User: What is the target?

Reply: It is a DUF1653 domain-containing protein from Hallerella, possibly just one domain of it.

User: Where is the site? The binder is a nanobody, and these are the sequences.

Target: MENNRSVQLHRIYRHFKGKYYATLALIVNAENDEPMELYKALYGEGKLYVRTVNNFLTEVDKIKYPTAKQFYRFEVVEDFEK

Starting nanobody: QVQLQESGGGLVQAGGSLRLSCAASERISNLYAMGWFRQGPGKEREFAAAIDLFLPRTYYADSVKGRFTISRDNDKNTVYLQMNSLKPDDTAVYYCAATKKYWLNPGYLVPNYDYWGQGTQVTVSS

Structure prediction before any mutation:
Amino acid sequence: MENNRSVQLHRIYRHFKGKYYATLALIVNAENDEPMELYKALYGEGKLYVRTVNNFLTEVDKIKYPTAKQFYRFEVVEDFEK
Amino acid sequence: QVQLQESGGGLVQAGGSLRLSCAASERISNLYAMGWFRQGPGKEREFAAAIDLFLPRTYYADSVKGRFTISRDNDKNTVYLQMNSLKPDDTAVYYCAATKKYWLNPGYLVPNYDYWGQGTQVTVSS
């Protein structure tokens, strides 16, 4: 099993709390040169968010969310067609 | 579909230098990493060098560190591998690889790369 994960752009991701997002771009935080993922909510007003790539790819905290069914906080949706 | 074409291979004496080129069919600014892997006679394909095309980072196998330098020319959609102080053990087919996925650690893993060239032979004599 590989622990190395990637961000795929222009894909739909499911957040473990059940909401869906579209990945739009990789950007650089000018203050520290860290790669950030820019993504858009597919609900409500379509708000834009950023997180570090590392944070975007992290696992669900199973201590805080012991009943979560998803292993990763964001997982790419393979069969979603819109 | 990214197509990759290697060039610059050939026969060289030990201690010599070669520069490999890998031309991409689209702008390398649309790729997140490119790398060089090599396969010697009877061996598995192994990592040699990689460049993160989004951030200014390079990665090298221990066996080539200090002797090989990977670089890019965005205008020519090309990545280069400058190979100095060549040894007979460097004899291999050298493959260029690329990915459109952003990997936290793209470097050395063959499965991280989606596009591959056909390879160029490097032979180091004596």
């Amino acid at each position: 099993m590989e622990n190395n994960r990637s961000v795929q752009l222009h894909r739909i991701y499911r957040h473990f709390k059940g909401k869906y997002y579209a990945t739009l771009a990789l950007i650089v935080n000018a203050e520290n040169d860290e790669p950030m993922e820019l993504y858009k909510a597919l609900y409500g007003e379509g708000k834009l968010y950023v997180r570090t790539v590392n944070n975007f790819l992290t696992e669900v905290d199973k201590i805080k969310y012991p009943t979560a069914k998803q292993f990763y906080r964001f997982e790419v949706v393979e069969d979603f067609e819109k | 579909q990214v197509q990759l074409q290697e060039s610059g291979g050939g026969l060289v004496q030990a201690g010599g230098s070669l520069r490999l080129s890998c031309a991409a069919s689209e702008r390398i600014s649309n790729l997140y990493a490119m790398g060089w892997f090599r396969q010697g006679p009877g061996k598995e394909r192994e990592f040699a060098a990689a460049i993160d095309l989004f951030l200014p980072r390079t990665y090298y196998a221990d066996s080539v560190k200090g002797r090989f330098t990977i670089s890019r020319d965005n205008d020519k959609n090309t990545v280069y591998l400058q190979m100095n102080s060549l040894k007979p053990d460097d004899t291999a087919v050298y493959y260029c690889a690329a990915t459109k996925k952003y990997w936290l650690n793209p470097g050395y893993l063959v499965p991280n790369y989606d596009y591959w060239g056909q390879g160029t032979q490097v032979t180091v004599s004596s």

Reply: The site spans the target's polar N-terminal loop, Glu2 to Gln8, and a largely hydrophobic patch: Leu26, Ile27, Val28 and Pro35 in strands, beside helical Val53 and Asn54. The nanobody meets it with all three CDRs. Numbering is sequential along each chain, not by an antibody scheme. Every structure and binding effect here is computed, not measured.

User: Each step changes the template, the best nanobody so far. What does phenylalanine 54 to methionine do in CDR2?

Reply: It underperforms in silico, so the starting design remains the template. Phe54 rests against the target's Leu26, Ile27 and Val28, while the methionine variant cannot be placed reliably. A flat, rigid ring may cover that patch better than a flexible chain.

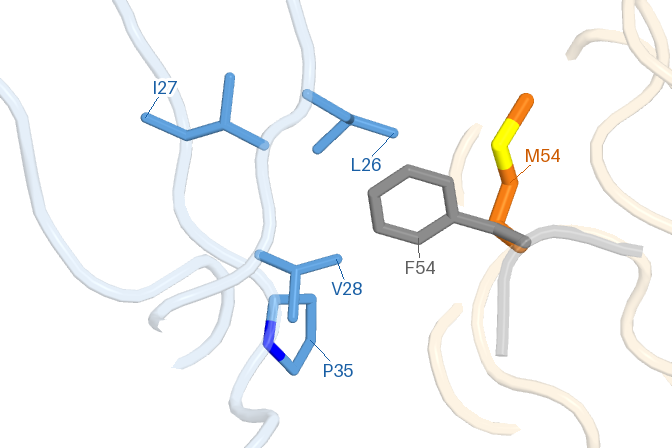
Phenylalanine 54 to methionine, overlaid on the template's pose by target Leu26, Ile27, Val28 and Pro35, with the old side chain gray, the new orange and target residues blue. Each close-up shows one of several predicted models, with close polar atoms joined by dashes; the text goes by what most predictions agree on, which may be fewer bonds.

User: And tryptophan 103 to tyrosine, in CDR3?

Reply: This is predicted to improve binding, and becomes the template. Both rings lie against the target's Asn4, Arg5 and Ser6, so the contacts alone don't explain the gain. A smaller ring with a hydroxyl may suit this polar loop better.

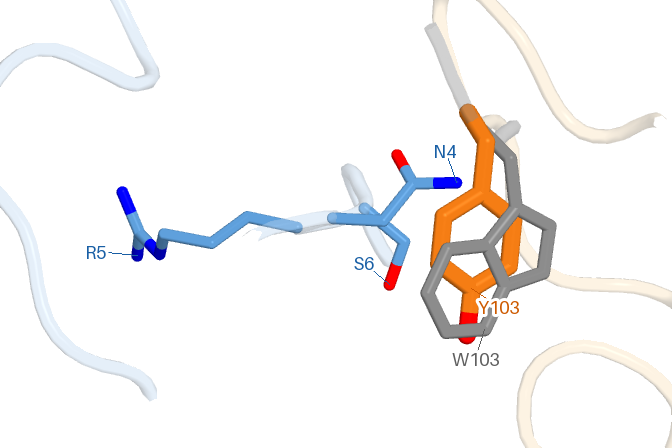
Tryptophan 103 to tyrosine, beside target Asn4, Arg5 and Ser6.

User: What about tyrosine 108 to glycine with proline 111 to aspartate, both in CDR3?

Reply: Predicted binding is about the same, and neither is kept. Position 108 has no lasting contact with either side chain, and Asp111 gives up only the proline's faint touch on target Glu2.

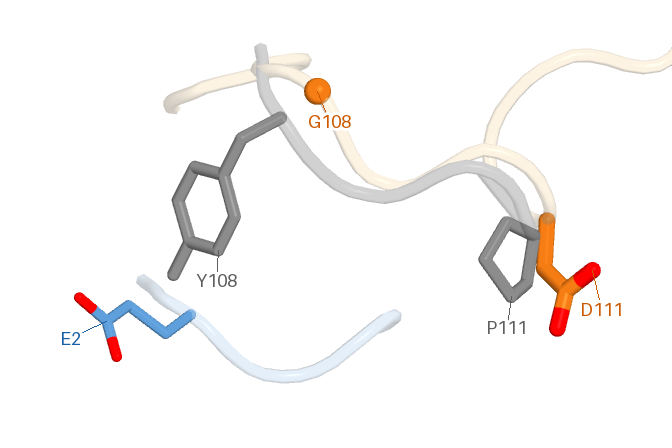
Tyrosine 108 to glycine and proline 111 to aspartate, with target Glu2.

User: Suppose CDR3 takes valine 110 to glutamate, proline 111 to aspartate and asparagine 112 to lysine.

Reply: That underperforms badly in silico and is dropped. Val110 has no stable contact here, while Pro111 and Asn112 only graze the target's Glu2 and Asn4, respectively. Such light contacts don't explain why the variant's placement becomes uncertain. Three new charges in a row might unsettle the loop.

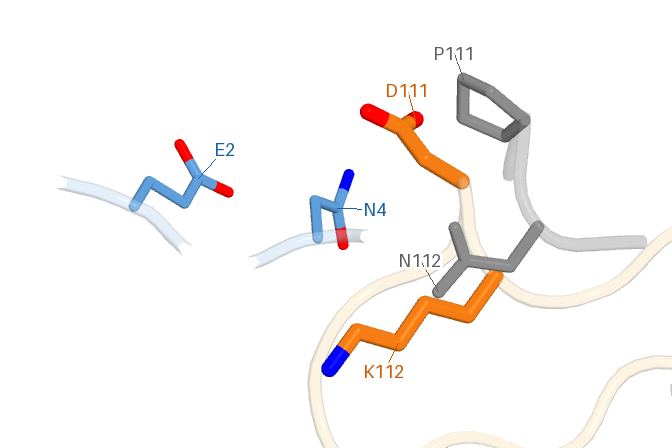
Asparagine 112 to lysine and proline 111 to aspartate, near target Glu2 and Asn4.

User: How does tyrosine 108 to glycine fare alone?

Reply: It is predicted to impair binding severely, so the template stays. No dependable binding arrangement emerges, although Tyr108 has no regular contact to lose. Since the same glycine is tolerated alongside Asp111, its effect may depend on how neighbouring residues shape CDR3.

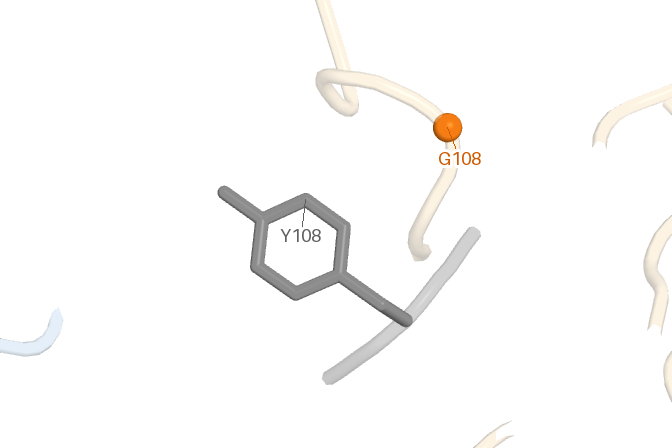
Tyrosine 108 to glycine, overlaid on the template's pose, with no target residue close enough to draw.

User: And asparagine 112 to lysine alone?

Reply: The variant underperforms in silico and is set aside. Asn112 brushes the target's Asn4, and the lysine brushes Asn3 and Asn4. In this setting, the added charge seems to find no firm partner.

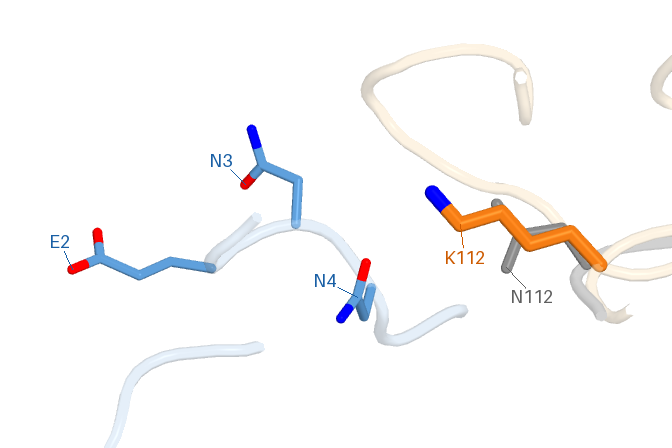
Asparagine 112 to lysine, near target Glu2, Asn3 and Asn4.

User: What happens with tyrosine 102 to lysine, tyrosine 103 to phenylalanine and asparagine 105 to leucine in CDR3?

Reply: Together they are predicted to impair binding greatly, and are discarded. In the template, Tyr102 forms a backbone-to-backbone hydrogen bond with target Val7 and nestles against Leu26, Pro35 and Val53. Tyr103 lines the target's N-terminal loop, where Asn105 has a backbone hydrogen bond to Asn4. The variant has no trustworthy placement. Lysine's charge on a hydrophobic patch is a plausible cause, but it isn't tested separately.

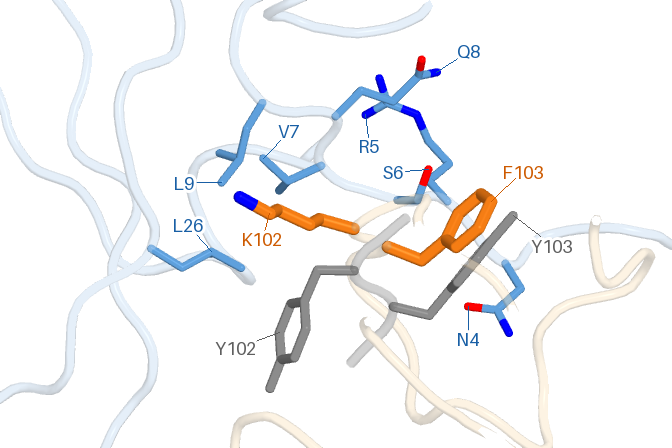
Tyrosine 102 to lysine and tyrosine 103 to phenylalanine, overlaid on the template's pose by target Asn4 through Leu9 and Leu26.

User: In CDR1, what does tyrosine 32 to glycine do?

Reply: It underperforms by a wide margin in silico, and Tyr32 stays. The tyrosine leans on target Leu26, whereas the glycine variant's position is unresolved. Removing the side chain probably leaves a gap and loosens CDR1.

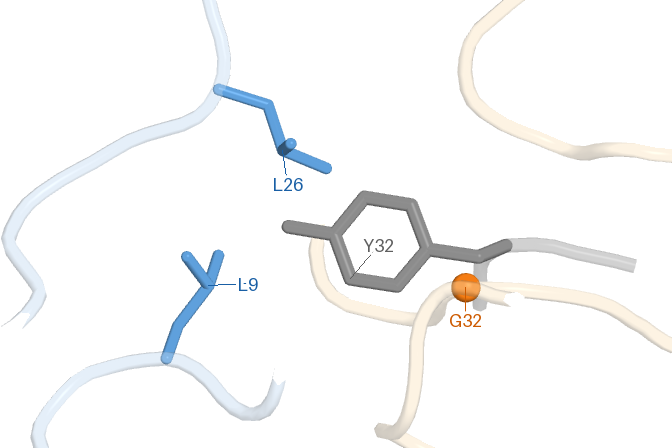
Tyrosine 32 to glycine, beside target Leu9 and Leu26.

User: What if tyrosine 108 to glycine and asparagine 112 to lysine come together?

Reply: The pair outperforms the template in silico and replaces it, although each underperforms alone. Gly108 stays clear of the target, but Lys112 now lies against target Glu2, where the asparagine only skimmed Asn4. Glycine's flexibility may let the lysine reach this oppositely charged partner.

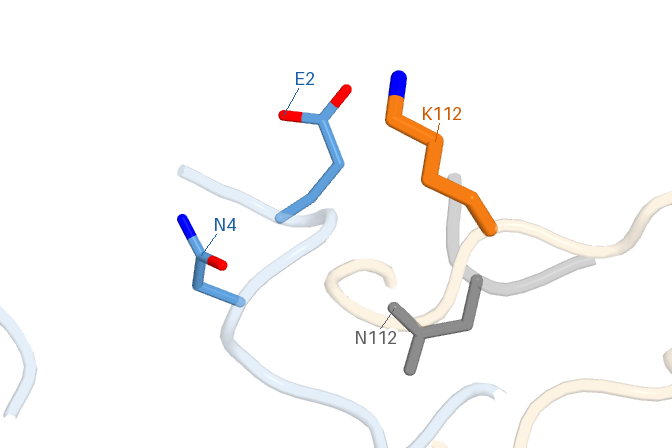
Asparagine 112 to lysine, with target Glu2 and Asn4.

User: How about leucine 55 to lysine in CDR2, with tyrosine 102 to phenylalanine and tyrosine 103 to leucine?

Reply: Binding is predicted to be sharply impaired, so none carries forward. Leu55 covers the target's Val28 and Pro35, Tyr102 sits beside Pro35 too, and Tyr103 meets Arg5 and Ser6. The variant cannot be positioned with confidence. It brings charge to a nonpolar surface and removes two hydroxyls and a ring, any of which could matter.

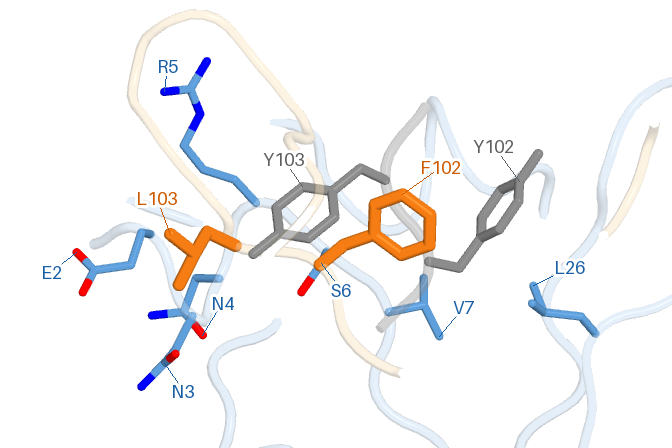
Tyrosine 102 to phenylalanine and tyrosine 103 to leucine, overlaid on the template's pose by target Glu2 through Val7 and Leu26.

User: And lysine 101 to serine, tyrosine 102 to proline and tyrosine 103 to asparagine in CDR3?

Reply: This set underperforms heavily in silico and is rejected, with no credible complex predicted. In the template, Lys101 hydrogen-bonds to target Asn3 and lies along Gln8. Serine is much shorter, both tyrosine rings go, and proline lacks the backbone NH that might be needed to pair with target Val7. Their separate effects are unknown.

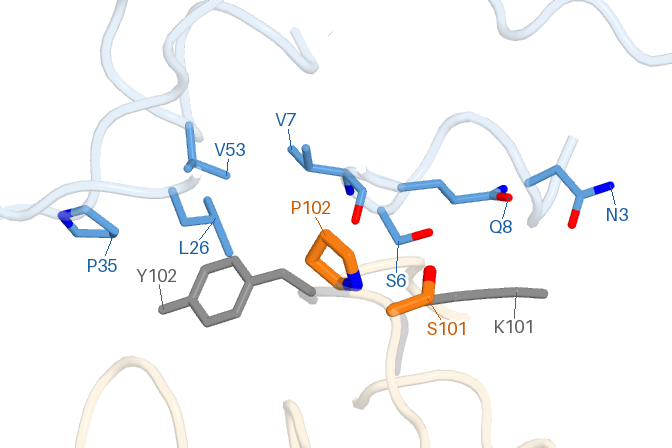
Tyrosine 102 to proline and lysine 101 to serine, overlaid on the template's pose by target Asn3, Val7, Gln8, Leu26, Pro35 and Val53.

User: What comes of leucine 104 to isoleucine with valine 110 to leucine, also in CDR3?

Reply: They are predicted to impair binding markedly, and the template holds. Leu104 fits against the target's Val53, Asn54 and Leu57, and Val110 now meets Arg5. Although both substitutions are conservative, the variant's placement is unreliable. Shape may matter, since isoleucine branches nearer the backbone and leucine is bulkier than valine.

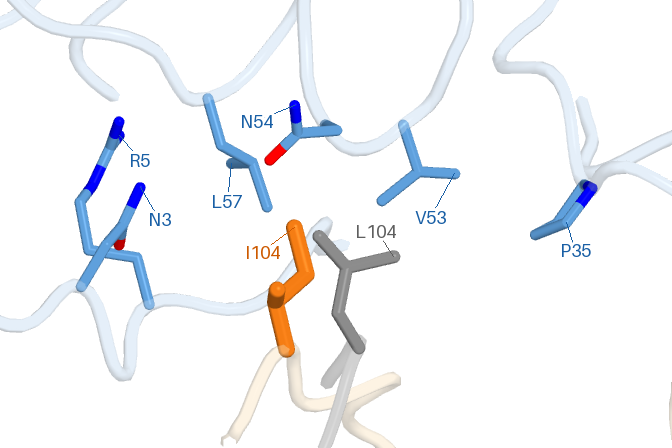
Leucine 104 to isoleucine, with target Arg5, Pro35, Val53, Asn54 and Leu57.

User: And leucine 104 to arginine with valine 110 to isoleucine?

Reply: In silico this pair underperforms considerably and is not adopted. Arg104 keeps the target's Asn54 and Leu57 and bonds backbone to backbone with Arg5, but loses Val53. Asn105 gains a backbone hydrogen bond to target Asn54. Meanwhile Ile110, Tyr32 and Lys101 come away from target Arg5, Leu9 and Gln8, respectively. The new bonds apparently don't repay the lost packing.

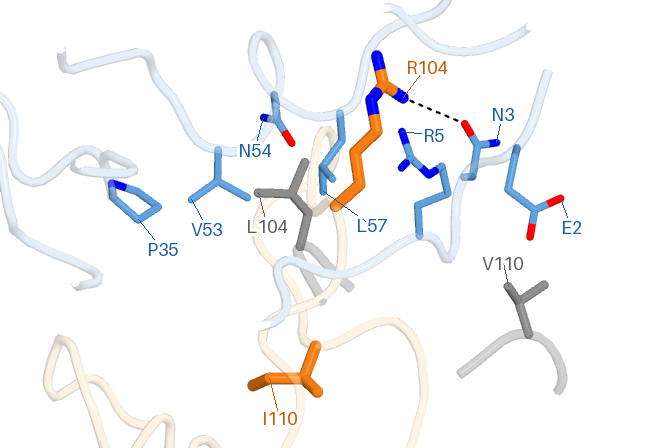
Leucine 104 to arginine and valine 110 to isoleucine, near target Arg5, Val53, Asn54 and Leu57.

User: What about tyrosine 32 to valine, tyrosine 102 to lysine and leucine 104 to lysine?

Reply: The prediction is strongly impaired binding, so the template is unchanged. The original residues together cover the target's Leu9, Leu26, Pro35, Val53 and Leu57, and the variant finds no convincing position. Two charges and a shorter side chain probably suit this oily surface poorly.

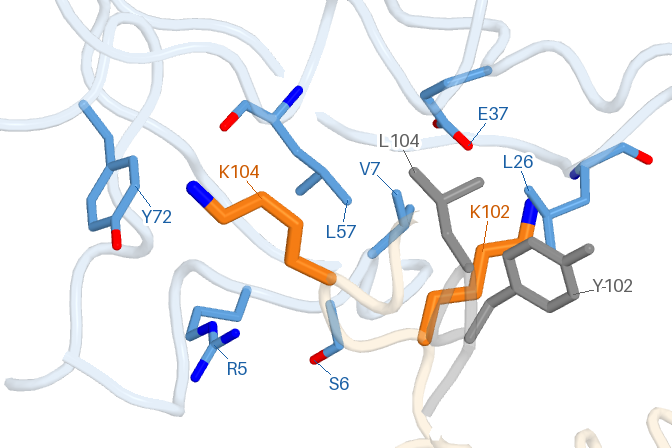
Tyrosine 102 to lysine and leucine 104 to lysine, overlaid on the template's pose by target Val7, Leu26, Glu37 and Leu57.

User: Within CDR3, how do lysine 100 to arginine, asparagine 105 to aspartate and valine 110 to glutamate fare?

Reply: They underperform in silico and are left behind. Positions 100 and 105 have no consistent contact before or after. Glu110 loses the valine's contact with target Arg5 and forms no salt bridge in return, which may contribute.

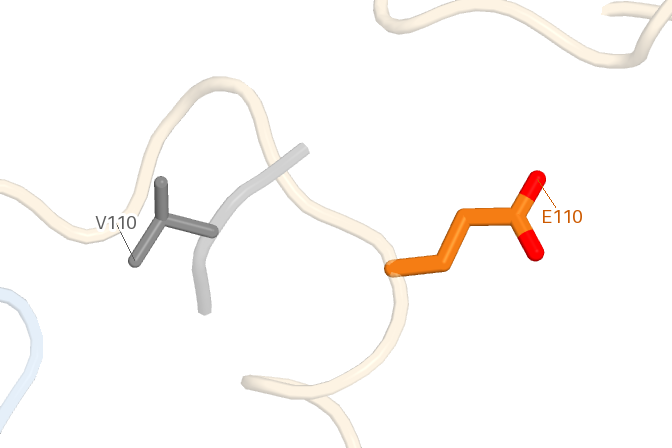
Valine 110 to glutamate, with the old binder overlaid on the new pose and no target residue close enough to draw.

User: What of tyrosine 32 to leucine, lysine 100 to serine and proline 111 to aspartate?

Reply: This combination is predicted to improve binding and becomes the template. Leu32 keeps target Leu26 but lets go of Leu9. Position 100 remains off the interface, Asp111 gains a light touch on target Asn4, and the nanobody's Phe54 now also reaches target Pro35. The binder may settle better onto the hydrophobic patch, but no single substitution can take the credit.

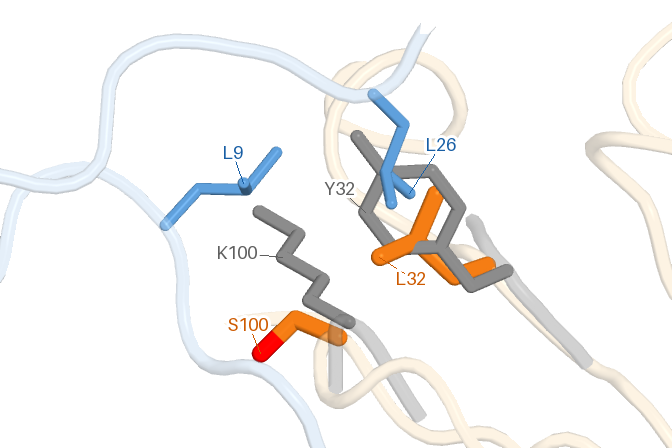
Tyrosine 32 to leucine and lysine 100 to serine, with target Leu9 and Leu26.

User: And valine 110 to glutamate by itself?

Reply: It performs on a par with the template in silico and is not retained. In this background neither side chain engages the target, so the charge probably faces solvent.

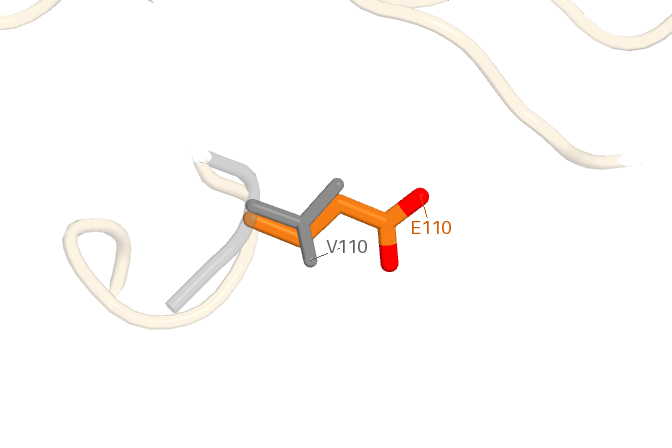
Valine 110 to glutamate, with no target residue close enough to draw.

User: What about isoleucine 28 to leucine in CDR1, arginine 57 to lysine in CDR2 and valine 110 to glutamate?

Reply: Predicted binding hardly changes, and the template stands. The nanobody's positions 28 and 110 stay off the interface. Lys57 loses the arginine's marginal contact with target Asp33, and Leu55 slips off target Val28, with no evident net cost.

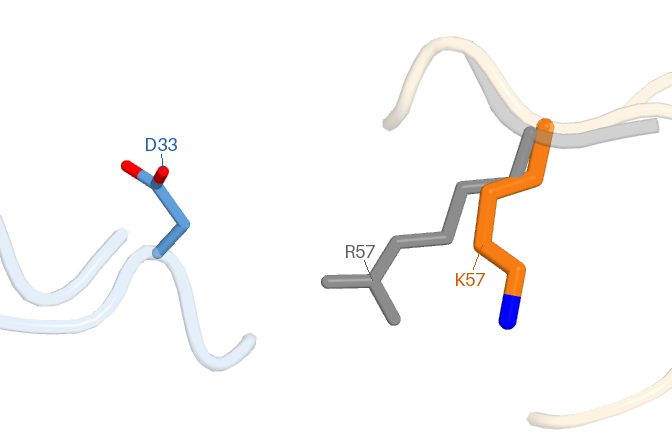
Arginine 57 to lysine, near target Asp33.

User: Which design is best overall?

Reply: The current template, which far outperforms the start in silico and has a confidently predicted interface. It carries Leu32, Ser100, Tyr103, Gly108, Asp111 and Lys112.

Final nanobody: QVQLQESGGGLVQAGGSLRLSCAASERISNLLAMGWFRQGPGKEREFAAAIDLFLPRTYYADSVKGRFTISRDNDKNTVYLQMNSLKPDDTAVYYCAATSKYYLNPGGLVDKYDYWGQGTQVTVSS

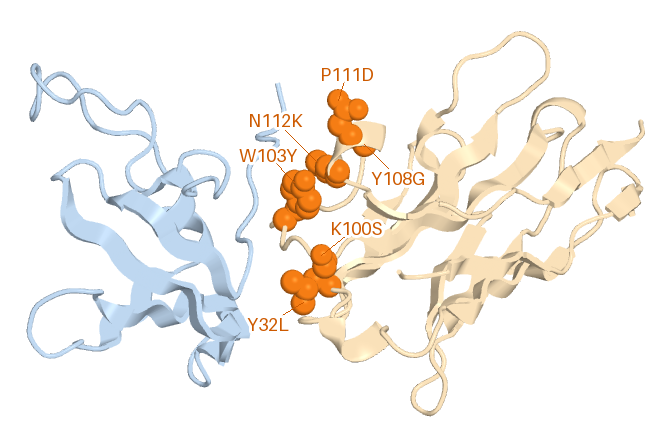
The final complex, with the target pale blue, the binder pale orange and side chains that differ from the start as orange spheres.

User: So what does this target want from a binder?

Reply: The predictions favor nonpolar cover for its hydrophobic patch: an aromatic Phe54 over target Leu26, Ile27, Val28 and Pro35, Leu55 on Val28 and Pro35, and a substantial side chain such as Leu32 on Leu26. The binder's Tyr102 bridges that patch and the target's N-terminal loop through its backbone bond to Val7, while Leu104 meets target Val53 and Asn54.

Along that loop, they favor tyrosine over tryptophan at binder position 103, with Lys101 against target Gln8 and Leu109 against Asn4. Lys112 forms a salt bridge with target Glu2 in the final design, but helps only when introduced with Gly108.

They argue against glycine at 32, methionine at 54, and either Gly108 or Lys112 alone. Charges at 55, 102 and 104 also look best avoided, though these are tested only alongside other substitutions.